# Designing a nanobody against a CPCC family protein

The target is a CPCC family cysteine-rich protein from Bacillales, or possibly one domain of it.

Target sequence: MQREKCPCCGFPTLDERGGYDICELCNWEDDGQDDLYADEVWGGPNGDYSLTEARRNFNKHLIMYRDNINILSQTDKKLKPKRS

Starting nanobody: QVQLVESGGGPVEAGGSLRLSCAASGRTDDLSILAWFRQAPGKEREFLSVLRWSDGITSIADSVKGRFTMSRDPAKITVYLQMNGLKPEDTAVYYCAAVSSYPSSGGGYLYYTIDWGQGTQVTVSS

Co-folded model of the target and the binder:
Amino acid sequence: MQREKCPCCGFPTLDERGGYDICELCNWEDDGQDDLYADEVWGGPNGDYSLTEARRNFNKHLIMYRDNINILSQTDKKLKPKRS
Amino acid sequence: QVQLVESGGGPVEAGGSLRLSCAASGRTDDLSILAWFRQAPGKEREFLSVLRWSDGITSIADSVKGRFTMSRDPAKITVYLQMNGLKPEDTAVYYCAAVSSYPSSGGGYLYYTIDWGQGTQVTVSS
């Protein structure tokens, strides 16, 4: 099965682009954002994260979310709910 | 929680090679990805490579592509970083990280956890 690349982490984790699939590696929910609009915050399932910020965060600590003191030391972290 | 132990660091001459190991133990049933990072003195931690545990597919940062490769031994729950053509600027503490994902007790959520190793020092002399 050939899967689409997540725009945040680049891994083939999505069934289709723009289908609101949640990337299993970085937790980006693919609302269709891509390089053209990467600096914009679209305000949907990814909240106040732009794709550019999510990419930077993945390169820092393997998930789209902002680095804070608790993320580096926590043993558990709640991810986004699965889409219904 | 996953415990990670890095090894294989040490002094090496420029142009040389090293293979780092990261052995994972503990709660490994929900292991999702393993990754290598490094941190040089006075610099921010730098992402190097990531491996998806389910199938072993890897991705390597552009800064080290062509010189570093990541691999695994699934029987030992261990990942490796093969470093070739080492340069003095590769001098850093190298860290292994593991991401685990599992369903929440309330259902419909995935918990995400990151565990970090203590690091192994690589020192490249000219």

The target site consists mostly of loops, around F11, E24–C26, H61–Y65 and D76–K82, with helical F58–K60 and strand residue N27. Numbering is sequential along each chain, not by an antibody scheme. All structures and binding effects here, however plausible, are computed rather than measured.

## The binder's CDR3 and CDR2 loops

Problem: The starting design, the first running best, has no reliable pose, so its contacts are unknown. What does L110T in CDR3 do?

Solution: Predicted binding is about unchanged, and the edit is dropped. The pose remains uncertain with the smaller, polar threonine.

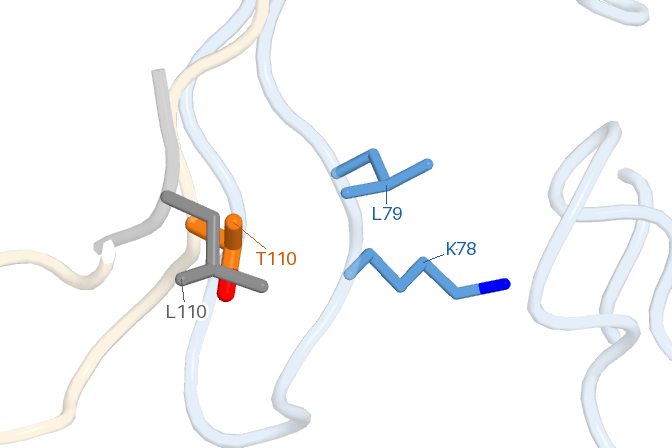
L110T near target K78 and L79, with the old binder overlaid on the new pose, the old side chain gray, the new orange and target residues blue. Here and below, any dashes link polar atoms that lie close in one sampled model; the text goes by what most predictions agree on, which may be fewer bonds.

Problem: With contacts still unknown, what about L110F together with Y111R?

Solution: The prediction again stays about level, so neither is kept. No dependable pose emerges to interpret.

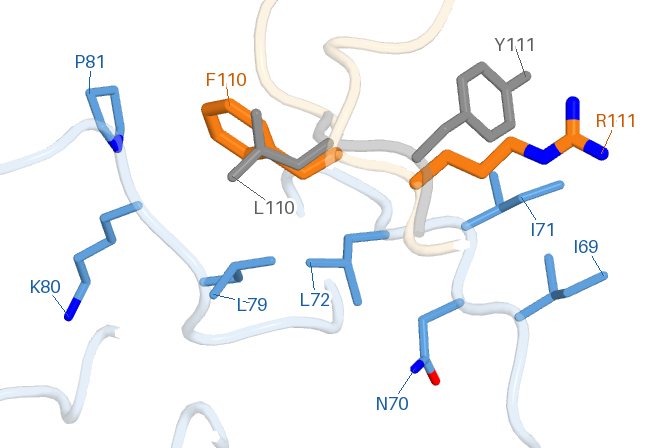
L110F and Y111R near target I69–L72 and L79–P81, with the old binder overlaid on the new pose.

Problem: P103, also in CDR3, has no known partner. How does P103R fare?

Solution: It brings a predicted gain and joins the running best. A pose is now defined, with R103 hydrogen-bonding to the backbone of target E24. Arginine's reach and hydrogen-bond donors, which proline lacks, may help settle the loop.

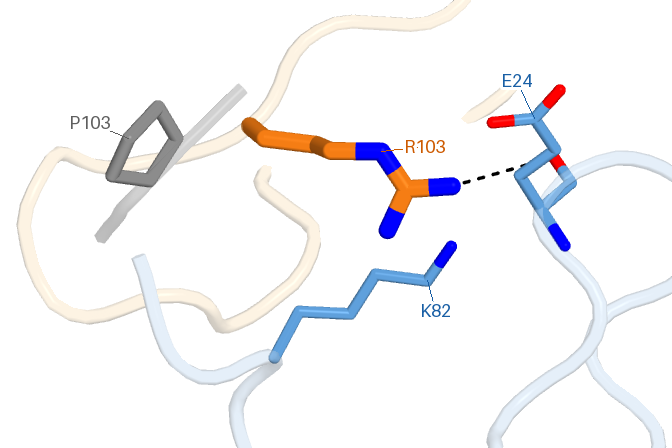
P103R with target E24 and K82.

Problem: R52 in CDR2 rests against target F11 and L25 and forms a salt bridge with E24. What follows from R52V?

Solution: A predicted loss follows, and R52 stays. The pose becomes uncertain, plausibly because valine has neither the length nor the charge to replace those contacts.

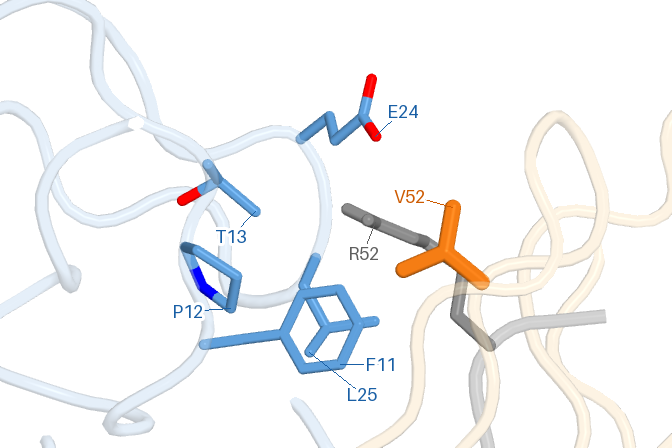
R52V with target F11, E24 and L25.

Problem: S101 in CDR3 makes no consistent target contact. Does S101G matter?

Solution: It is roughly neutral for predicted binding and is not kept. Glycine finds no partner either. Binder I33, R45 and Y109 pick up target L62, K60 and N27, respectively, so added contacts need not mean improvement.

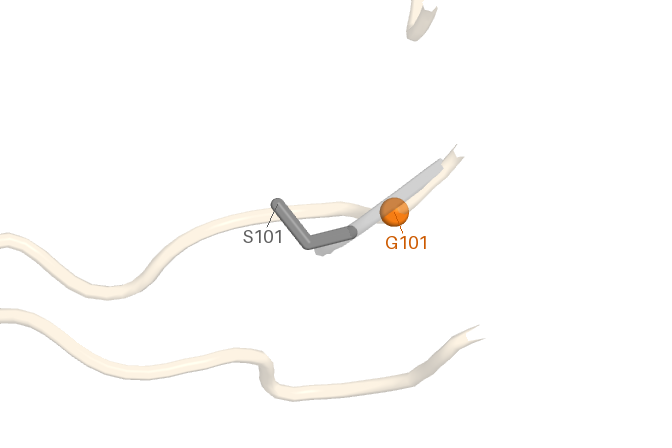
S101G, with no target residue near enough to draw.

Problem: Y112 in CDR3 lies against target I63. What does Y112S do?

Solution: The result is a predicted loss, so tyrosine remains. The binder can no longer be placed reliably, suggesting that the ring provides an anchor that small, polar serine cannot.

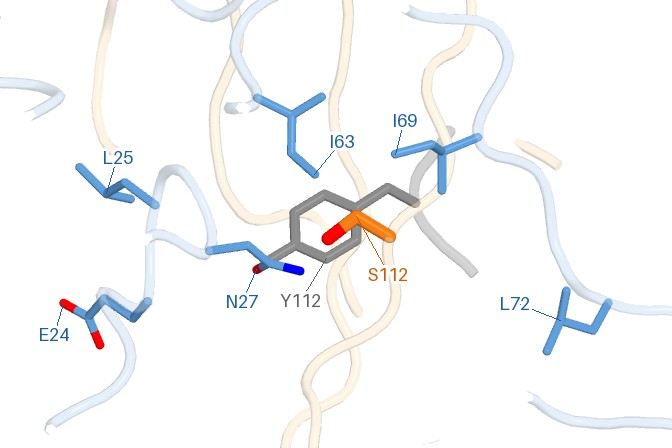
Y112S with target L25, N27 and I63.

Problem: Binder R103 hydrogen-bonds to the backbone of target E24. What happens with R103S?

Solution: Serine gives a predicted loss and is discarded. The pose moves, and S103 only grazes target K82. It is probably too short to stand in for arginine.

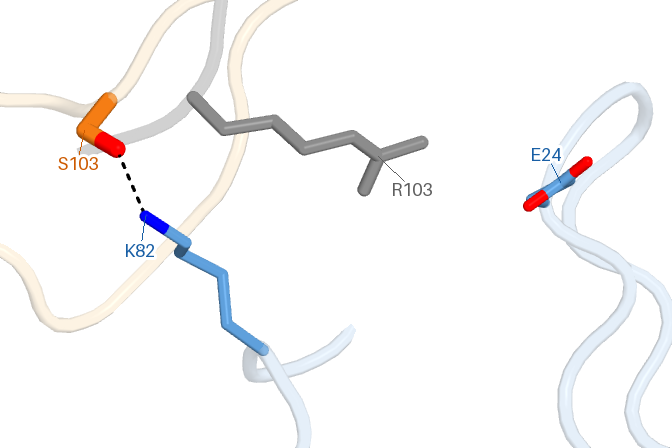
R103S with target E24 and K82.

## Around target L25, L62 and the C-terminal stretch

Problem: V99 in CDR3 touches target L62. How does V99K compare?

Solution: This is a predicted gain, and K99 is carried forward. Lysine still touches target L62 and hydrogen-bonds to the backbones of L25 and L62. It likely suits this spot by pairing a nonpolar stem with a tip that reaches carbonyls. The pose also changes: binder I33 meets target F58, while binder R52 gives up its salt bridge.

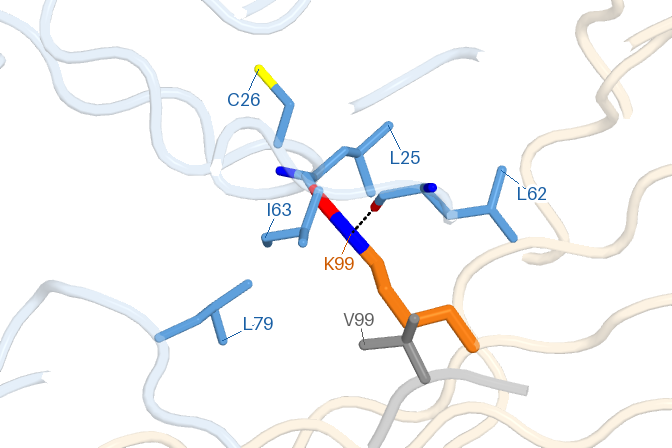
V99K with target L25, L62 and I63.

Problem: Y111 in CDR3 lies along target K80 and K82. What comes of Y111R?

Solution: A predicted loss leaves the running best as it is. In an altered pose, R111 forms a salt bridge with target D76, and binder L110 trades its backbone hydrogen bond with target K80 for one with K77. The new charge pair apparently does not repay the rearrangement.

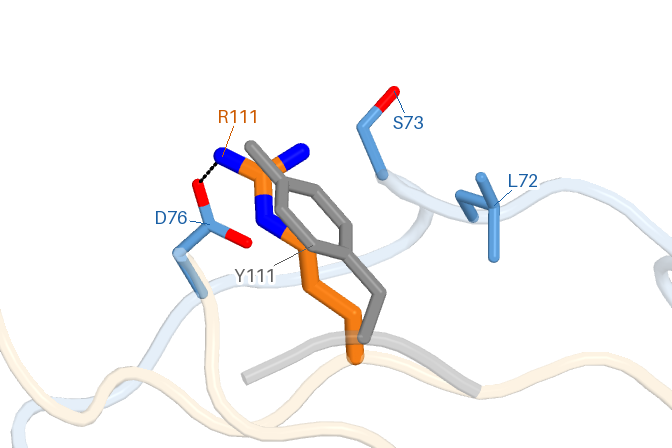
Y111R near target L72, S73 and D76, with the old binder overlaid on the new pose.

Problem: Binder R52 now contacts target F11, P12 and L25 and hydrogen-bonds to the P12 backbone. What does R52K do?

Solution: It causes a large predicted loss and is rejected. Lysine keeps target F11 and L25 and forms a salt bridge with E24, but loses P12. Charge alone seems insufficient; arginine's flat, hydrogen-bonding head may be what counts.

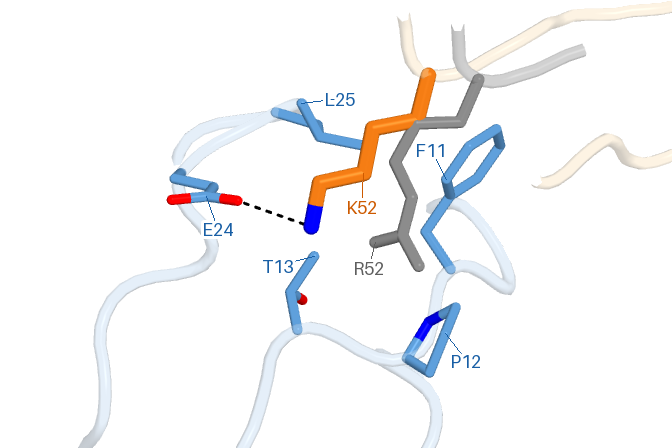
R52K with target F11, P12, E24 and L25.

Problem: Binder R103 now only brushes target D76. What is the effect of reverting it with R103P?

Solution: The reversal is a predicted loss, so R103 stays. Proline makes no lasting contact, and arginine's faint one does not explain the difference.

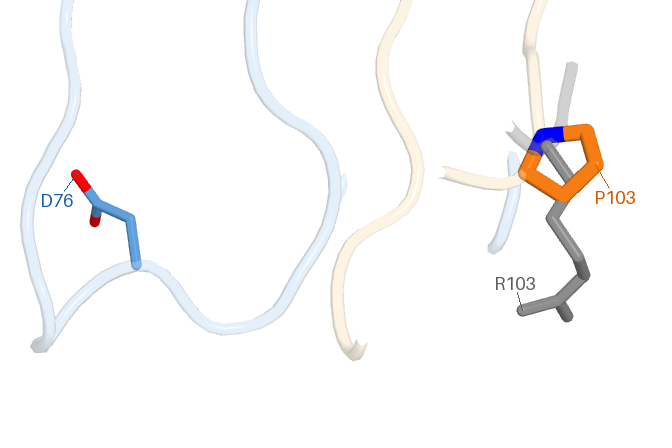
R103P with target D76.

Problem: Binder Y111 still rests on target K80 and K82. How does Y111K fare?

Solution: The predicted loss is large, and Y111 is retained. K111 finds no stable partner, the pose moves, and binder K99 loses target L62. Together with Y111R, this suggests that positive charge sits poorly beside these target lysines.

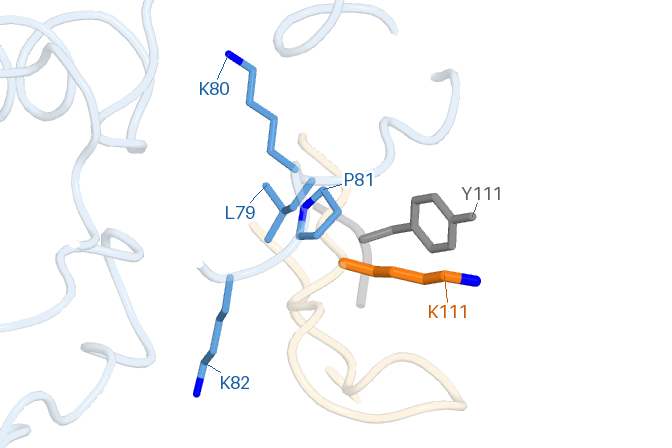
Y111K with target L79–K82.

Problem: I33 in CDR1 touches target L25 and F58. Binder Y112 contacts target I63 and L79–P81, and pairs backbone to backbone with K80 and K82. What do I33K and Y112V do together?

Solution: They produce a large predicted loss and are dropped. No reliable pose remains. Placing charge among nonpolar residues or removing the ring could be responsible; the trial cannot separate them.

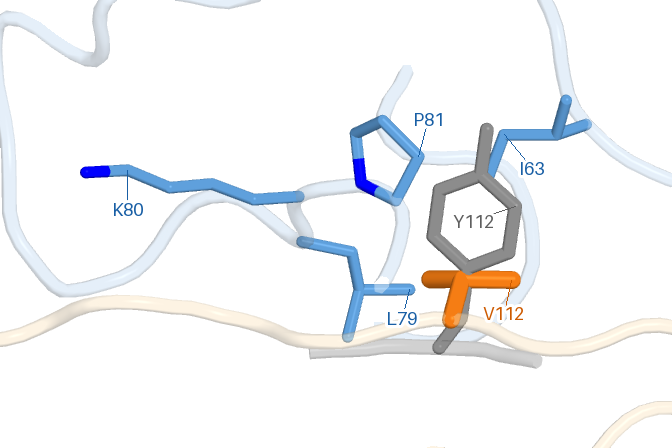
Y112V near target I63 and L79–P81, with the variant overlaid on the earlier design's pose.

## The target's F11 patch and I63 region

Problem: Binder I33 contacts target L25 and F58, while I114 in CDR3 contacts target H61. What about I33F with I114V?

Solution: The pair yields a predicted gain and enters the running best. F33 lies against target F11, E24 and L25, and V114 meets target I63. In the binder's framework, F37 reaches target H61, while F47 touches target F58 and pairs with the N59 backbone. Broader packing may outweigh the contacts lost, including binder R52's with target P12 and L25, but neither edit earns sole credit.

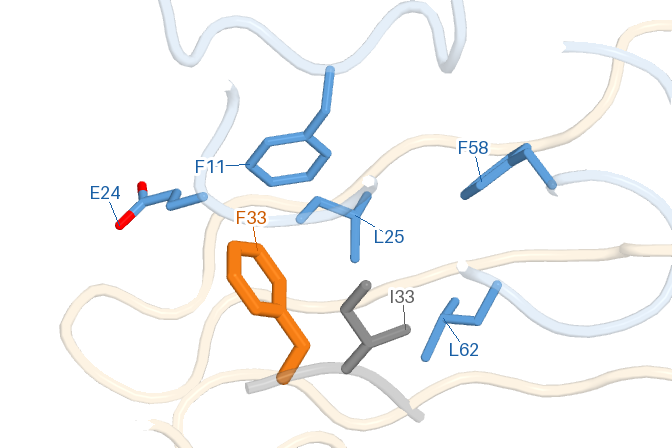
I33F with target F11, E24, L25 and F58.

Problem: Y102 in CDR3 touches target K82. Binder Y112 contacts target N27, I63 and L79–P81 and retains its backbone pairing. How do Y102F and Y112L fare?

Solution: Both tyrosines stay, as the pair brings a predicted loss. F102 has no persistent contact, and L112 meets target I71 instead of the earlier partners. Losing the ring at 112 is a plausible cause, though Y102F may contribute.

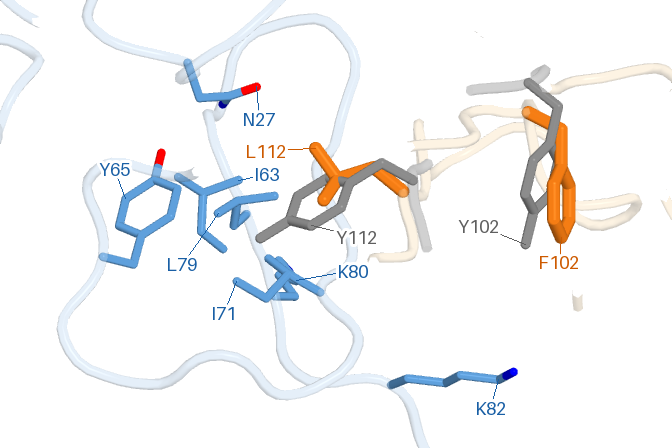
Y112L and Y102F with target N27, I63, I71, K80 and K82.

Problem: Binder R52 touches target F11 and again forms a salt bridge with E24, though near positively charged target R3. Binder T58 in CDR2 only skims F11. What follows from R52I with T58V?

Solution: A large predicted loss rules them out. I52 still touches target F11 and V58 still skims it, but the salt bridge disappears, as does binder I57's contact with F11. Given the other edits at 52, losing arginine probably costs more than any relief of repulsion returns.

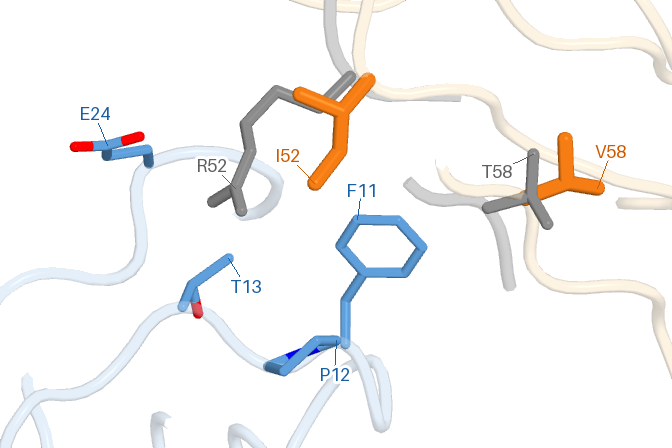
R52I and T58V with target F11–T13 and E24.

Problem: Binder F33 sits against target F11, E24 and L25, and Y109 in CDR3 against target K80. What do F33S and Y109L do?

Solution: The outcome is a large predicted loss, and neither is kept. S33 makes only glancing contact with target L25 and L62, while L109 moves to target N27 and I71. The binder repositions, losing framework contacts with target F58, K60 and H61. Either ring may have supported the earlier pose.

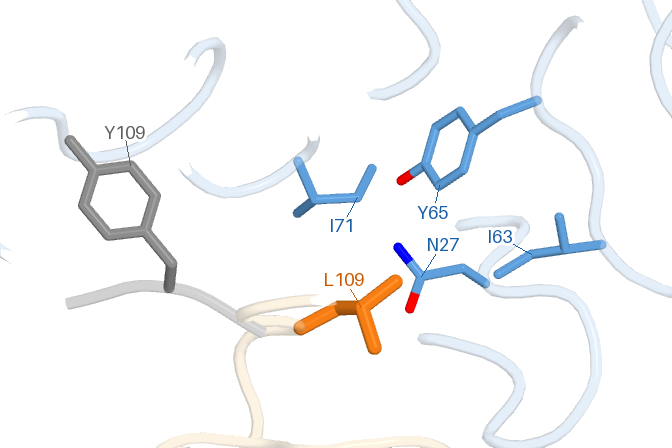
Y109L near target N27, I63, Y65 and I71, with the old binder overlaid on the new pose.

Problem: I57 in CDR2 touches target F11. How does I57W compare?

Solution: Tryptophan gives a predicted loss, so I57 remains. W57 covers target F11 and P12, but binder Y109 and Y111 lose target K80, and binder Y112 loses target L79. Extra bulk here may ease CDR3 away from its partners.

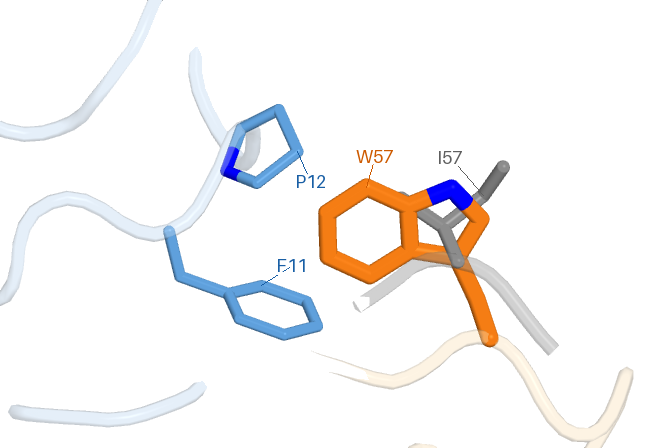
I57W with target F11 and P12.

Problem: Binder F33 contacts target F11, E24 and L25. Binder L110 touches target L79 and pairs with the K80 backbone. What happens with F33L and L110F?

Solution: The pair is dropped after a large predicted loss. L33 contacts target F11, L25 and F58, while F110 keeps leucine's contacts and adds target D76 and K77. However, binder F37 loses target H61, and binder F47 loses target F58 and its backbone bond to N59. That framework disruption may explain the result, though neither edit is isolated.

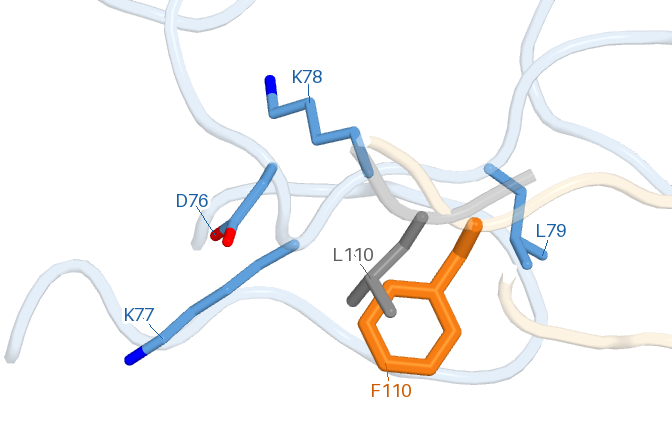
L110F with target D76–L79.

## The whole interface

The overall best carries I33F, V99K, P103R and I114V. It shows a large predicted gain over the start and a confidently modelled interface.

Final nanobody: QVQLVESGGGPVEAGGSLRLSCAASGRTDDLSFLAWFRQAPGKEREFLSVLRWSDGITSIADSVKGRFTMSRDPAKITVYLQMNGLKPEDTAVYYCAAKSSYRSSGGGYLYYTVDWGQGTQVTVSS

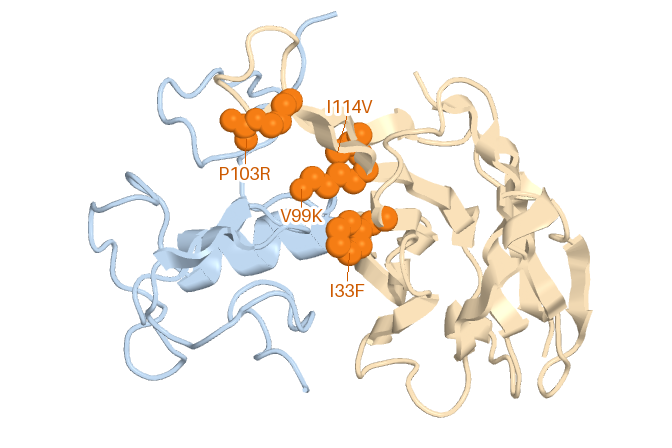
The final complex, with the target pale blue, the binder pale orange and side chains that differ from the start as orange spheres.

The predictions favor a binder that covers target F11 and L25 with nonpolar side chains, here F33, V50 and I57, and reaches nearby polar groups with long basic ones. Binder position 52 prefers arginine, even over lysine, while lysine at 99 hydrogen-bonds to target N27 and the backbone of E24 and L25. Arginine is also favored at binder position 103, although the final contacts do not show why. Binder F33 and V114 are supported as a pair.

Along target L79–K82, the predictions favor backbone pairing through binder L110 and Y112, with tyrosines at 111 and 112. Binder framework residues F37, R45, F47 and W116 complete the interface at target F58–H61. The predictions argue against shrinking binder residue 112, putting positive charge at 111, placing tryptophan at 57, or adding local contacts at the expense of those elsewhere.